Antibody swaps against a gamma-butyrobetaine hydroxylase-like domain

The target is a gamma-butyrobetaine hydroxylase-like N-terminal domain-containing protein from Chlamydiota, or possibly one domain of it. Its site combines strands bearing charged side chains, loops with exposed backbone, and an acidic stretch of helix.

Target sequence: MTALQIKEIRQKDNYHFSIEWTDGKVIDYRLSDLQKMCPCANCVDGSTGERKTNAKFVDEQVRAVKIASVGRYAIRIDFTSGCSMGIYNFEDLRFI

Starting antibody Fv: VH: EVTLKESGPALVKPTQTLTLTCTFSGFSLSRGFRPIGWIRQPPGKALEWLANIWSDGEKDYNPSLKNRLTISKDTSKNQVVLTMTNMDPVDTATYYCARMDFNRNPVWGQGTMVTVSS VL: DIQMTQSPSSLSASVGDRVTITCLASEDIDDNLAWYQQKPGKAPKLLIYAASYLHSGVPSRFSGSGSGTDYTLTISSLQPEDFATYYCQQFHSDVYTFGGGTKVEIK

A model of the two together, with the target as the first chain:
């Protein structure tokens, strides 16, 4: 499989954005759904893989202040509330 | 528990090639995008990044040193190897390997001191 | 690659002082910046992630701020255990770079 890259990010509304991937797919993401799956060490135990956080406390209407690229492999999302420490790699985003 | 440990010679003569091995445990380099990198620090001086190797085999090198550096991995041995050619006394430093995965907190080895002298 | 200019290179301060350390990136790094503390003979320890997020277990007297190219680490009330060297590191690109370091010494 060739390395995936983002061709385009487009905001759809306050709660959703889309990514056009270099493999031709366009995928919509809900910000609250991504935050529920935050991969950072505060949200997921590194040794057990068990989620430390409860999805019930994620604001279903959470928005993004910023979406930033990290190198050639990931994005960060600065949310209006909750955890913003996650690094969402492209392969995980594409194959959610 | 994630650990990394550097090994290699403590003393190298000028012009020789340095080979350093980073042996790690508690994770697999064959999965995900988890770079293991090398950083050096001359005595009393700043940290200098040298190279990364990624789980998919991609590599990145410090542009000022790229002609002297080779990074490789052996996933069956849980090892990452750095080779640096044409060593000079200015290359005297502590050499660290580290996993720069900010999702899992960066993990650094203890470092290994390499002295380059006649 | 992205150059990181850190200042000052050293400073002397007393316990209880407010200390400010700056990092200037050669291009916009979009808050992809970490701050480390390093004590002699030890590997660096992560303090601040993504310019402003305090790493778990780090005392609240440490804070990070800034955006774009200009970033700041602040220690609000210096403690004896804070005498160390501090580094910024950008992770915006896959070619990581560190600042030149700031040595914080007891006055």
């Amino acid at each position: 499989m060739t390395a995936l890259q983002i061709k385009e990010i487009r905001q759809k509304d306050n709660y959703h954005f889309s990514i056009e991937w270099t493999d031709g797919k366009v995928i919509d993401y809900r910000l609250s759904d991504l935050q529920k799956m935050c991969p950072c060490a505060n949200c997921v135990d590194g040794s057990t893989g068990e989620r430390k956080t409860n999805a019930k406390f994620v604001d279903e209407q959470v928005r993004a202040v910023k979406i930033a690229s990290v190198g050639r492999y990931a994005i960060r999302i600065d949310f209006t509330s909750g955890c913003s420490m996650g690094i969402y790699n492209f392969e995980d985003l594409r194959f959610i | 528990e994630v650990t990394l440990k550097e090994s290699g010679p403590a003393l190298v003569k000028p012009t020789q090639t340095l080979t350093l091995t980073c042996t790690f445990s508690g994770f697999s380099l064959s999965r995900g995008f988890r770079p293991i990198g090398w950083i050096r620090q001359p005595p009393g001086k700043a940290l200098e990044w040298l190279a990364n190797i990624w789980s998919d085999g991609e590599k990145d090198y410090n542009p000022s040193l790229k002609n002297r550096l080779t990074i490789s991995k052996d996933t069956s041995k849980n090892q990452v190897v750095l080779t640096m050619t044409n060593m000079d006394p200015v290359d005297t430093a502590t050499y660290y390997c580290a996993r720069m995965d900010f999702n899992r907190n960066p993990v650094w080895g203890q470092g290994t001191m390499v002295t380059v002298s006649s | 690659d992205i150059q990181m200019t850190q200042s000052p290179s050293s400073l002397s301060a007393s316990v209880g002082d407010r200390v400010t350390i700056t990092c200037l990136a050669s291009e916009d790094i979009d808050d992809n910046l970490a701050w480390y503390q390093q004590k002699p003979g030890k590997a660096p320890k992560l303090l601040i992630y993504a310019a402003s997020y305090l790493h778990s277990g780090v005392p609240s007297r440490f804070s990070g701020s800034g955006s774009g190219t200009d970033y700041t680490l602040t220690i609000s009330s210096l403690q004896p255990e804070d005498f160390a060297t501090y580094y910024c590191q950008q992770f915006h690109s896959d070619v990581y770079t560190f600042g030149g370091g700031t040595k914080v010494e007891i006055k």

Binder residues are prefixed H: (heavy) or L: (light) and numbered sequentially along each chain; target residues have no prefix. All structures and binding outcomes here are computed predictions, not measurements. Each variant is built on the incumbent, the best design so far, and its swaps carry forward only if it takes that place.

1. True or false: H:Phe33→Tyr with L:Phe91→Ser strengthens binding? False; predicted binding gets far weaker. In the incumbent, H:Phe33 rests against Asn89 and Glu91, and L:Phe91 against Val70. The variant has no reliable pose. Serine may be too small to cover the valine, though the added tyrosine hydroxyl could also matter.

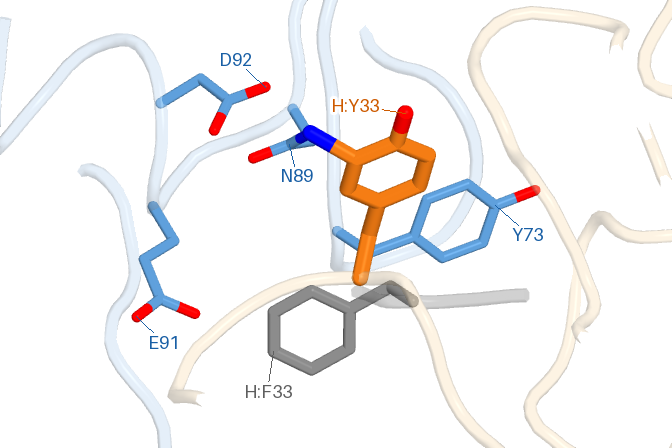
H:Phe33→Tyr near Asn89 and Glu91, with the old side chain gray, the new one orange and target residues blue. Only one of the repeated predictions is pictured each time, with dashes for its possible hydrogen bonds; the discussion ignores those that don't recur across predictions.

2. Should I expect H:Glu58→Asp with L:Asn32→Tyr to boost binding? No, expect a steep decline. H:Glu58 only grazes Arg72, whereas L:Asn32 hydrogen-bonds to Arg76 and the Ser69 backbone. A bulky ring probably cannot reproduce those compact polar contacts, but the new pose is too uncertain to tell.

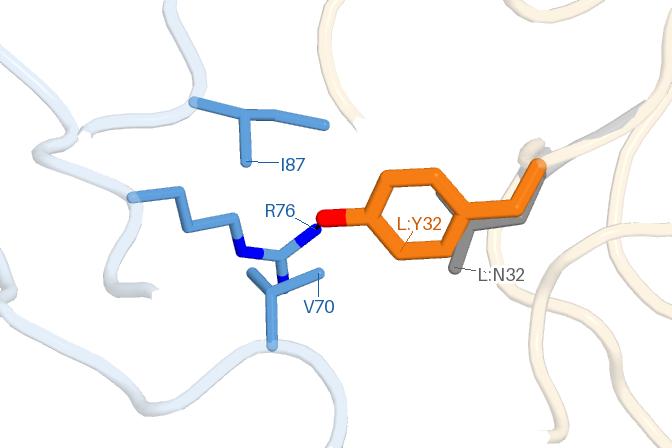
L:Asn32→Tyr with Val70, Arg76 and Ile87, the old binder overlaid on the new pose.

3. How would H:Asp60→Pro with L:Tyr53→Ile change the interaction? It is predicted to weaken it. H:Asp60 forms a salt bridge with Arg72, while L:Tyr53 hydrogen-bonds to Asp78 and lies against Ser84 and Met85. No dependable pose emerges, but neither new side chain can make those polar contacts, which may explain the loss.

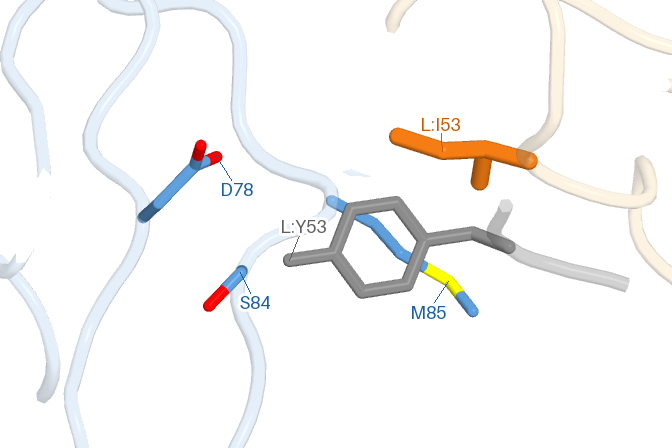
L:Tyr53→Ile with Asp78, Ser84 and Met85.

4. Consider H:Asn103→Asp, H:Arg104→Asn and L:Val95→Thr. Do they raise, lower or preserve binding? They lower predicted binding sharply. In CDR-H3, H:Asn103 nestles against Pro39, Cys40 and Ile87, and H:Arg104 hydrogen-bonds to the Pro39 backbone. L:Val95 has no lasting target contact. The variant cannot be placed with confidence, so the contacts do not identify the cause.

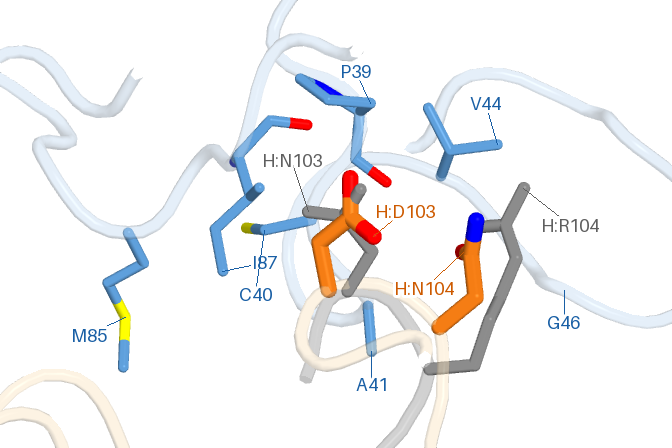
H:Asn103→Asp and H:Arg104→Asn with Pro39, Cys40, Ala41 and Ile87.

5. Would ordering L:Asp30→Arg, L:Asn32→Asp and L:Tyr53→Phe give me a better binder? No, a much worse one is predicted. L:Asp30 pairs with Lys66, so arginine could turn attraction into repulsion. The other swaps remove the amide that bonds to Ser69 and the hydroxyl available to Asp78. With the new pose unresolved, any of these could contribute.

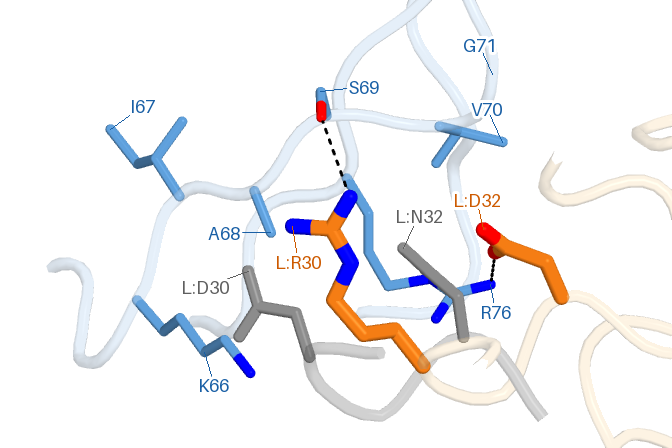
L:Asp30→Arg and L:Asn32→Asp with Lys66, Ser69 and Arg76.

6. Can you say whether H:Ser28→Tyr, H:Asp56→Asn and H:Asn103→Asp raise binding? They do in the prediction, and this variant becomes the incumbent. H:Asp103 keeps the hydrogen bonds to the Ala41 and Ile87 backbones, while trading contact with Pro39 for Gly86. H:Asn56 brushes Ala3, and H:Tyr28 has no settled partner. Elsewhere, H:Glu58 and H:Asp60 engage Tyr73, although L:Asp31 loses its salt bridge with Lys66. The gain may come from this wider rearrangement and cannot be assigned to one swap.

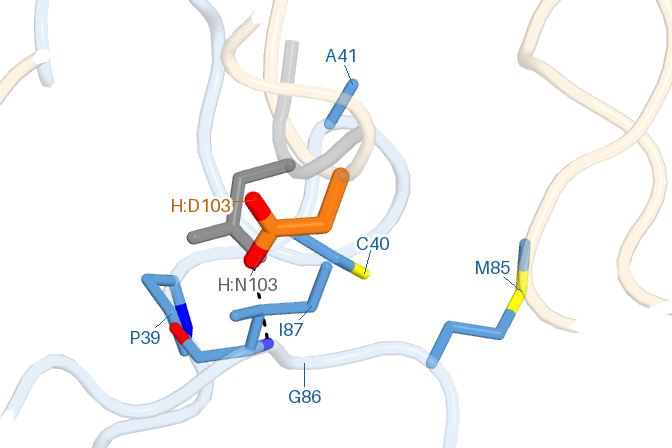
H:Asn103→Asp with Cys40, Ala41, Gly86 and Ile87.

7. True or false: H:Asp103→Ser, L:Ser93→Gly and L:Asp94→Tyr strengthen binding? False; modelled binding gets much weaker. Tyrosine cannot keep the salt bridge from L:Asp94 to Arg72, and serine may underfill the space by Cys40, Gly86 and Ile87. Glycine might also loosen CDR-L3 beside Gly71. No trustworthy pose separates these possibilities.

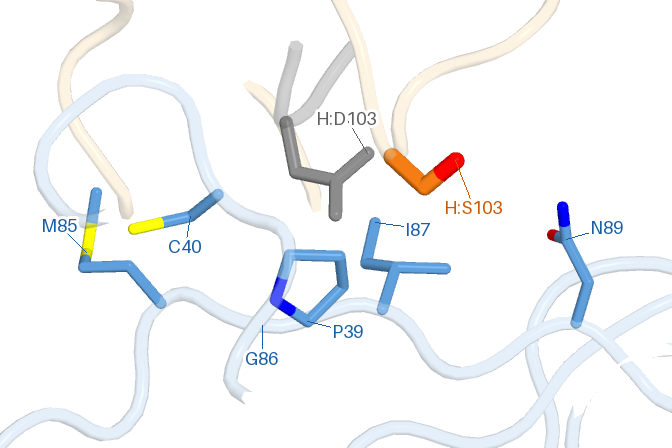
H:Asp103→Ser with Cys40, Gly86 and Ile87.

8. Should I expect H:Phe33→His with L:Phe91→Ser to boost binding? No, expect a decline. Histidine gains a hydrogen bond to Glu91 but gives up the contacts with Tyr73 and Asn89. L:Ser91 leaves Val70 and only skims Gly71, while neighbouring L:His92 loses its backbone bond to Gly71. The new polar contact apparently fails to repay the lost aromatic packing.

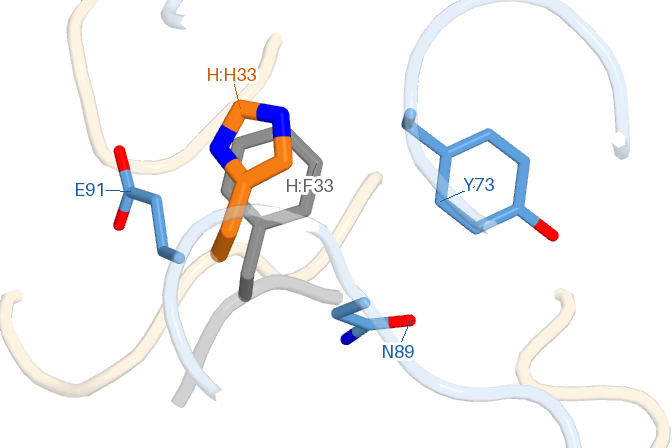
H:Phe33→His with Tyr73, Asn89 and Glu91.

9. How would H:Ser55→Asn, H:Asp103→Val and L:Ala50→Asp change the interaction? They are expected to weaken it greatly. H:Ser55 has no regular partner, and L:Ala50 sits against Arg76. Branched, nonpolar valine may fit poorly among the backbone groups around H:Asp103. An aspartate near Arg76 looks attractive, but no reliable pose supports that pairing.

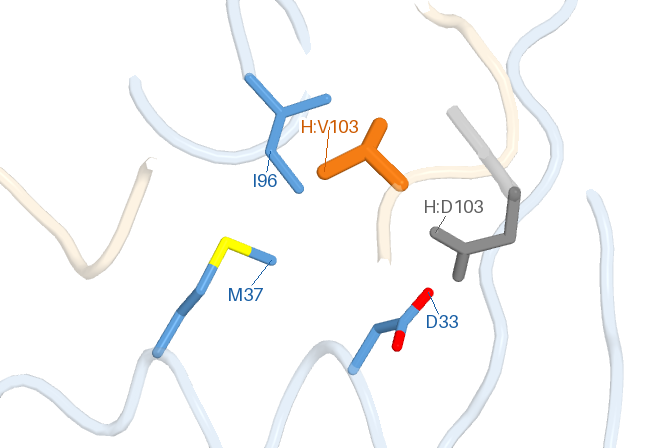
H:Asp103→Val with Asp33, Met37 and Ile96, the old binder overlaid on the new pose.

10. Consider H:Trp54→Tyr with H:Arg104→Asn. Does the pair raise, lower or preserve binding? It raises predicted binding, and both swaps join the incumbent. H:Tyr54 still leans on Tyr73, without tryptophan's hydrogen bond. H:Asn104 gives up arginine's salt bridge with Asp92, but hydrogen-bonds to the backbones of Pro39, Val44 and Gly46 and fits against Cys40 and Ala41. A short amide that both donates and accepts hydrogen bonds plausibly suits this loop, though neither swap is tested alone. Variant 4 also pairs H:Asp103 with H:Asn104, so the surrounding sequence seems to matter.

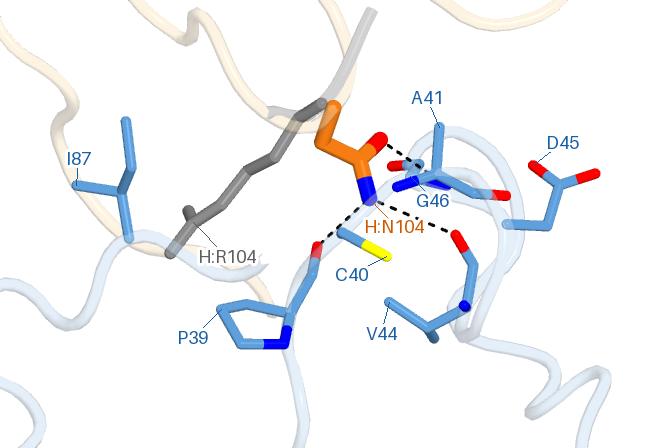
H:Arg104→Asn with Pro39, Cys40, Ala41, Val44 and Gly46.

11. Would ordering H:Ser55→Val with H:Asp103→Phe give me a better binder? No, the prediction is a far worse one. H:Ser55 scarcely reaches Glu91, whereas H:Asp103 is tucked against Cys40, Gly86 and Ile87. A phenyl ring could crowd that junction of loops, although the variant's placement is uncertain.

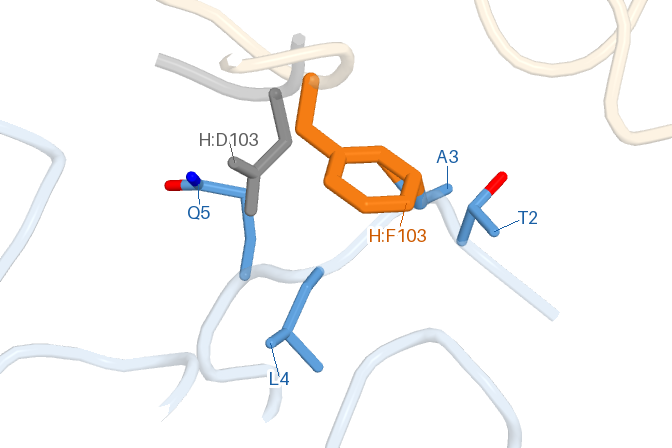
H:Asp103→Phe with Thr2, Ala3, Leu4 and Gln5, the old binder overlaid on the new pose.

12. Can you say whether H:Tyr28→Ser with H:Asp103→Asn raises binding? It doesn't; computed binding falls steeply. In the present incumbent, H:Tyr28 lies along Gly46 through Gly49 and hydrogen-bonds to the Thr48 and Gly49 backbones. Serine loses all of this. H:Asn103 keeps similar contacts to aspartate, but H:Asn104 lets go of Pro39 and Ala41. Both reversions may therefore loosen the hold on this region.

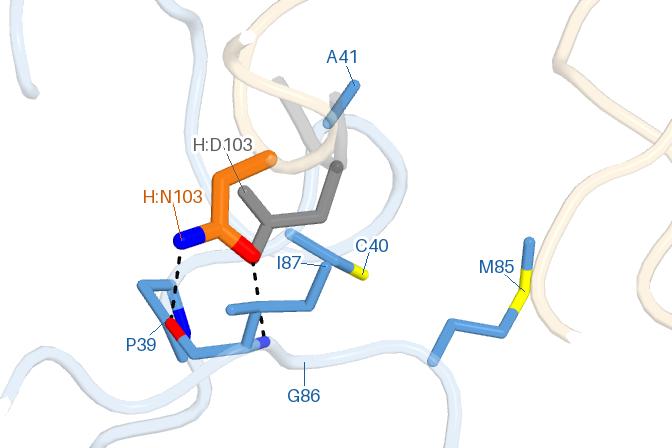
H:Asp103→Asn with Pro39, Cys40, Ala41 and Ile87.

13. True or false: H:Arg34→Pro with H:Asn104→Phe strengthens binding? False; predicted binding is far weaker. Proline cannot maintain the salt bridge from H:Arg34 to Asp92, and phenylalanine lacks the amide with which H:Asn104 engages the target's backbone. Either loss could matter, and the new contacts remain unresolved.

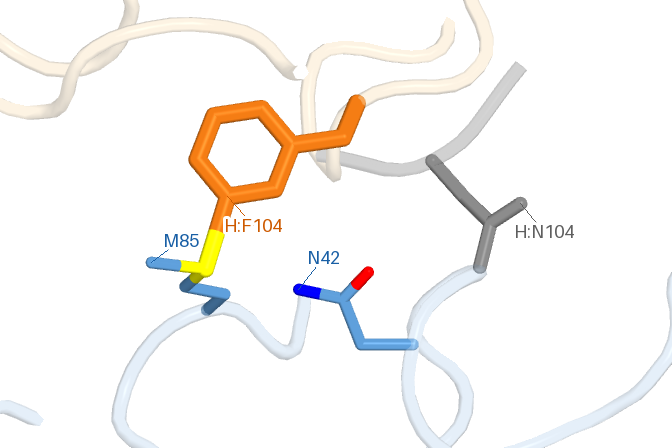
H:Asn104→Phe with Asn42 and Met85, the old binder overlaid on the new pose.

14. Should I expect L:Ala50→Gly with L:Tyr96→Arg to boost binding? No, expect a large decline. Glycine removes the methyl resting on Arg76, and arginine loses tyrosine's glancing contacts with Gly71 and Tyr73. The binder shifts, and despite some new contacts, the bonds from H:Asn56 to Leu4 and L:Phe91 to Gly71 disappear. The replaced residues may help position their neighbours.

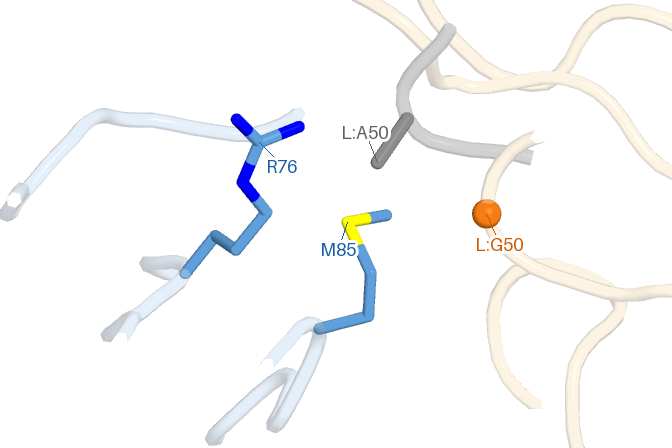
L:Ala50→Gly with Arg76 and Met85.

15. How would H:Asn104→Leu with L:Asp30→Trp change the interaction? It would weaken it severely, according to the prediction. Leucine is close to asparagine in size, but its side chain cannot hydrogen-bond to Pro39, Val44 or Gly46. Tryptophan forfeits the salt bridge with Lys66. Lost polar contacts are a plausible cause, though no firm pose confirms it.

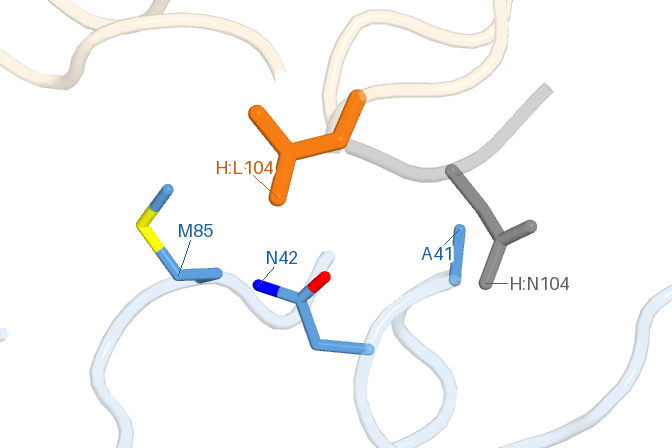
H:Asn104→Leu with Ala41, Asn42 and Met85, the old binder overlaid on the new pose.

16. Consider H:Glu58→Asp, H:Asp103→Asn and L:His92→Tyr. Do they raise, lower or preserve binding? They lower modelled binding greatly. The shorter H:Asp58 loses the salt bridge with Arg72, and L:Tyr92 loses the backbone bond to Gly71. H:Asn103 again trades Gly86 for Pro39, while H:Asn104 loses its Pro39 bond. The damage appears spread across the interface.

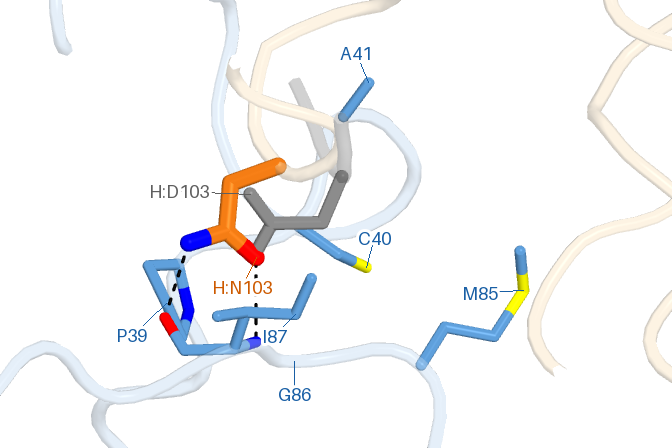
H:Asp103→Asn with Pro39, Cys40, Gly86 and Ile87.

17. Would ordering H:Asn56→Asp, H:Asp103→Asn and L:Tyr53→Arg give me a better binder? No, a much worse one is expected. H:Asp56 retains the bond to the Leu4 backbone. L:Arg53 gains a salt bridge with Asp78 but sits near Arg76, whose like charge may cancel the benefit. H:Asn104 again loses Pro39 and Ala41, suggesting that H:Asn103 unsettles its neighbour.

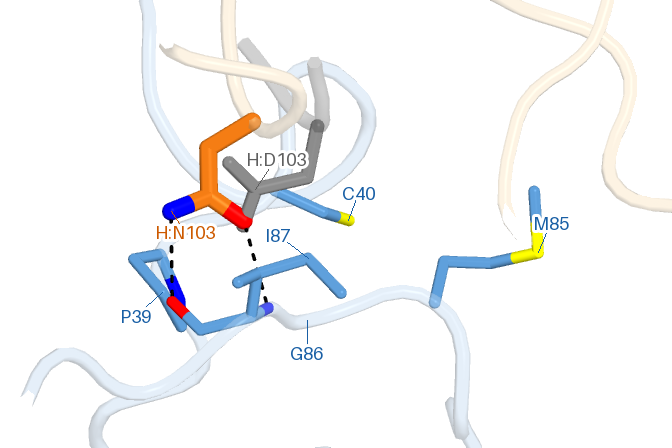
H:Asp103→Asn with Pro39, Met85, Gly86 and Ile87.

18. Can you say whether H:Tyr54→Trp, H:Asp103→Asn and L:Tyr53→Arg raise binding? They don't; predicted binding drops sharply. The swaps enlarge the ring beside Tyr73, neutralize the residue beside Gly86 and replace the ring against Ser84 and Met85. The pose is unreliable, but the suspected problems of variant 17 may recur.

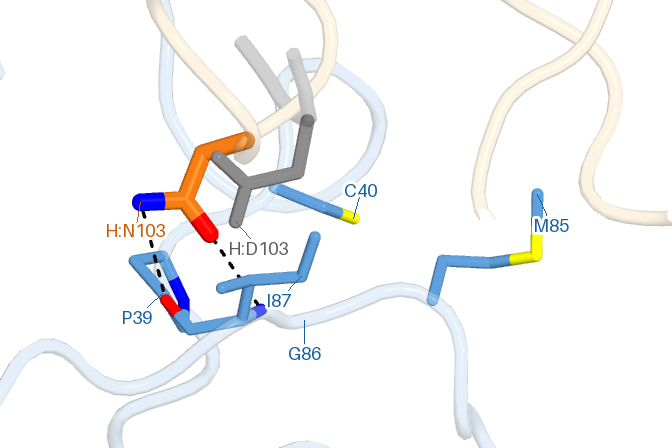
H:Asp103→Asn with Cys40, Met85, Gly86 and Ile87.

The best design overall is variant 10, predicted to bind far better than the start. It carries H:Ser28→Tyr, H:Trp54→Tyr, H:Asp56→Asn, H:Asn103→Asp and H:Arg104→Asn, with the light chain unchanged.

Final sequence: VH: EVTLKESGPALVKPTQTLTLTCTFSGFYLSRGFRPIGWIRQPPGKALEWLANIYSNGEKDYNPSLKNRLTISKDTSKNQVVLTMTNMDPVDTATYYCARMDFDNNPVWGQGTMVTVSS VL: DIQMTQSPSSLSASVGDRVTITCLASEDIDDNLAWYQQKPGKAPKLLIYAASYLHSGVPSRFSGSGSGTDYTLTISSLQPEDFATYYCQQFHSDVYTFGGGTKVEIK

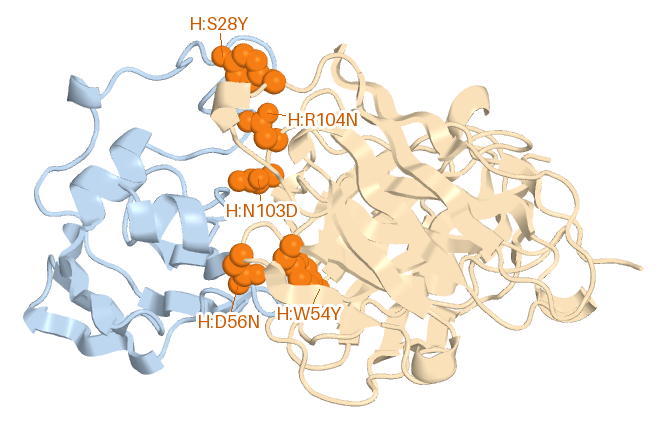
The final complex, with the target pale blue, the binder pale orange and side chains that differ from the start as orange spheres.

What does this target want from a binder? Because swaps always come in groups, preferences at single positions are inferences. The predictions favor short polar residues in CDR-H3: H:Asp103 beside Cys40, Gly86 and Ile87, and H:Asn104 bonding to loop backbone. They favor aromatic rings around them, with H:Tyr28 along Gly46 through Gly49, H:Tyr54 on Tyr73, L:Tyr53 on Met85 and L:Phe91 on Val70.

They also favor matched charges: H:Glu58 and H:Asp60 for Arg72, L:Asp30 for Lys66, and H:Arg34 for Asp92. Beside Arg76, they favor keeping the compact L:Asn32 and L:Ala50. They weigh against hydrophobic side chains at H:103 or H:104, asparagine at both of those positions together, serine at L:91, and added positive charge near Lys66 or Arg76.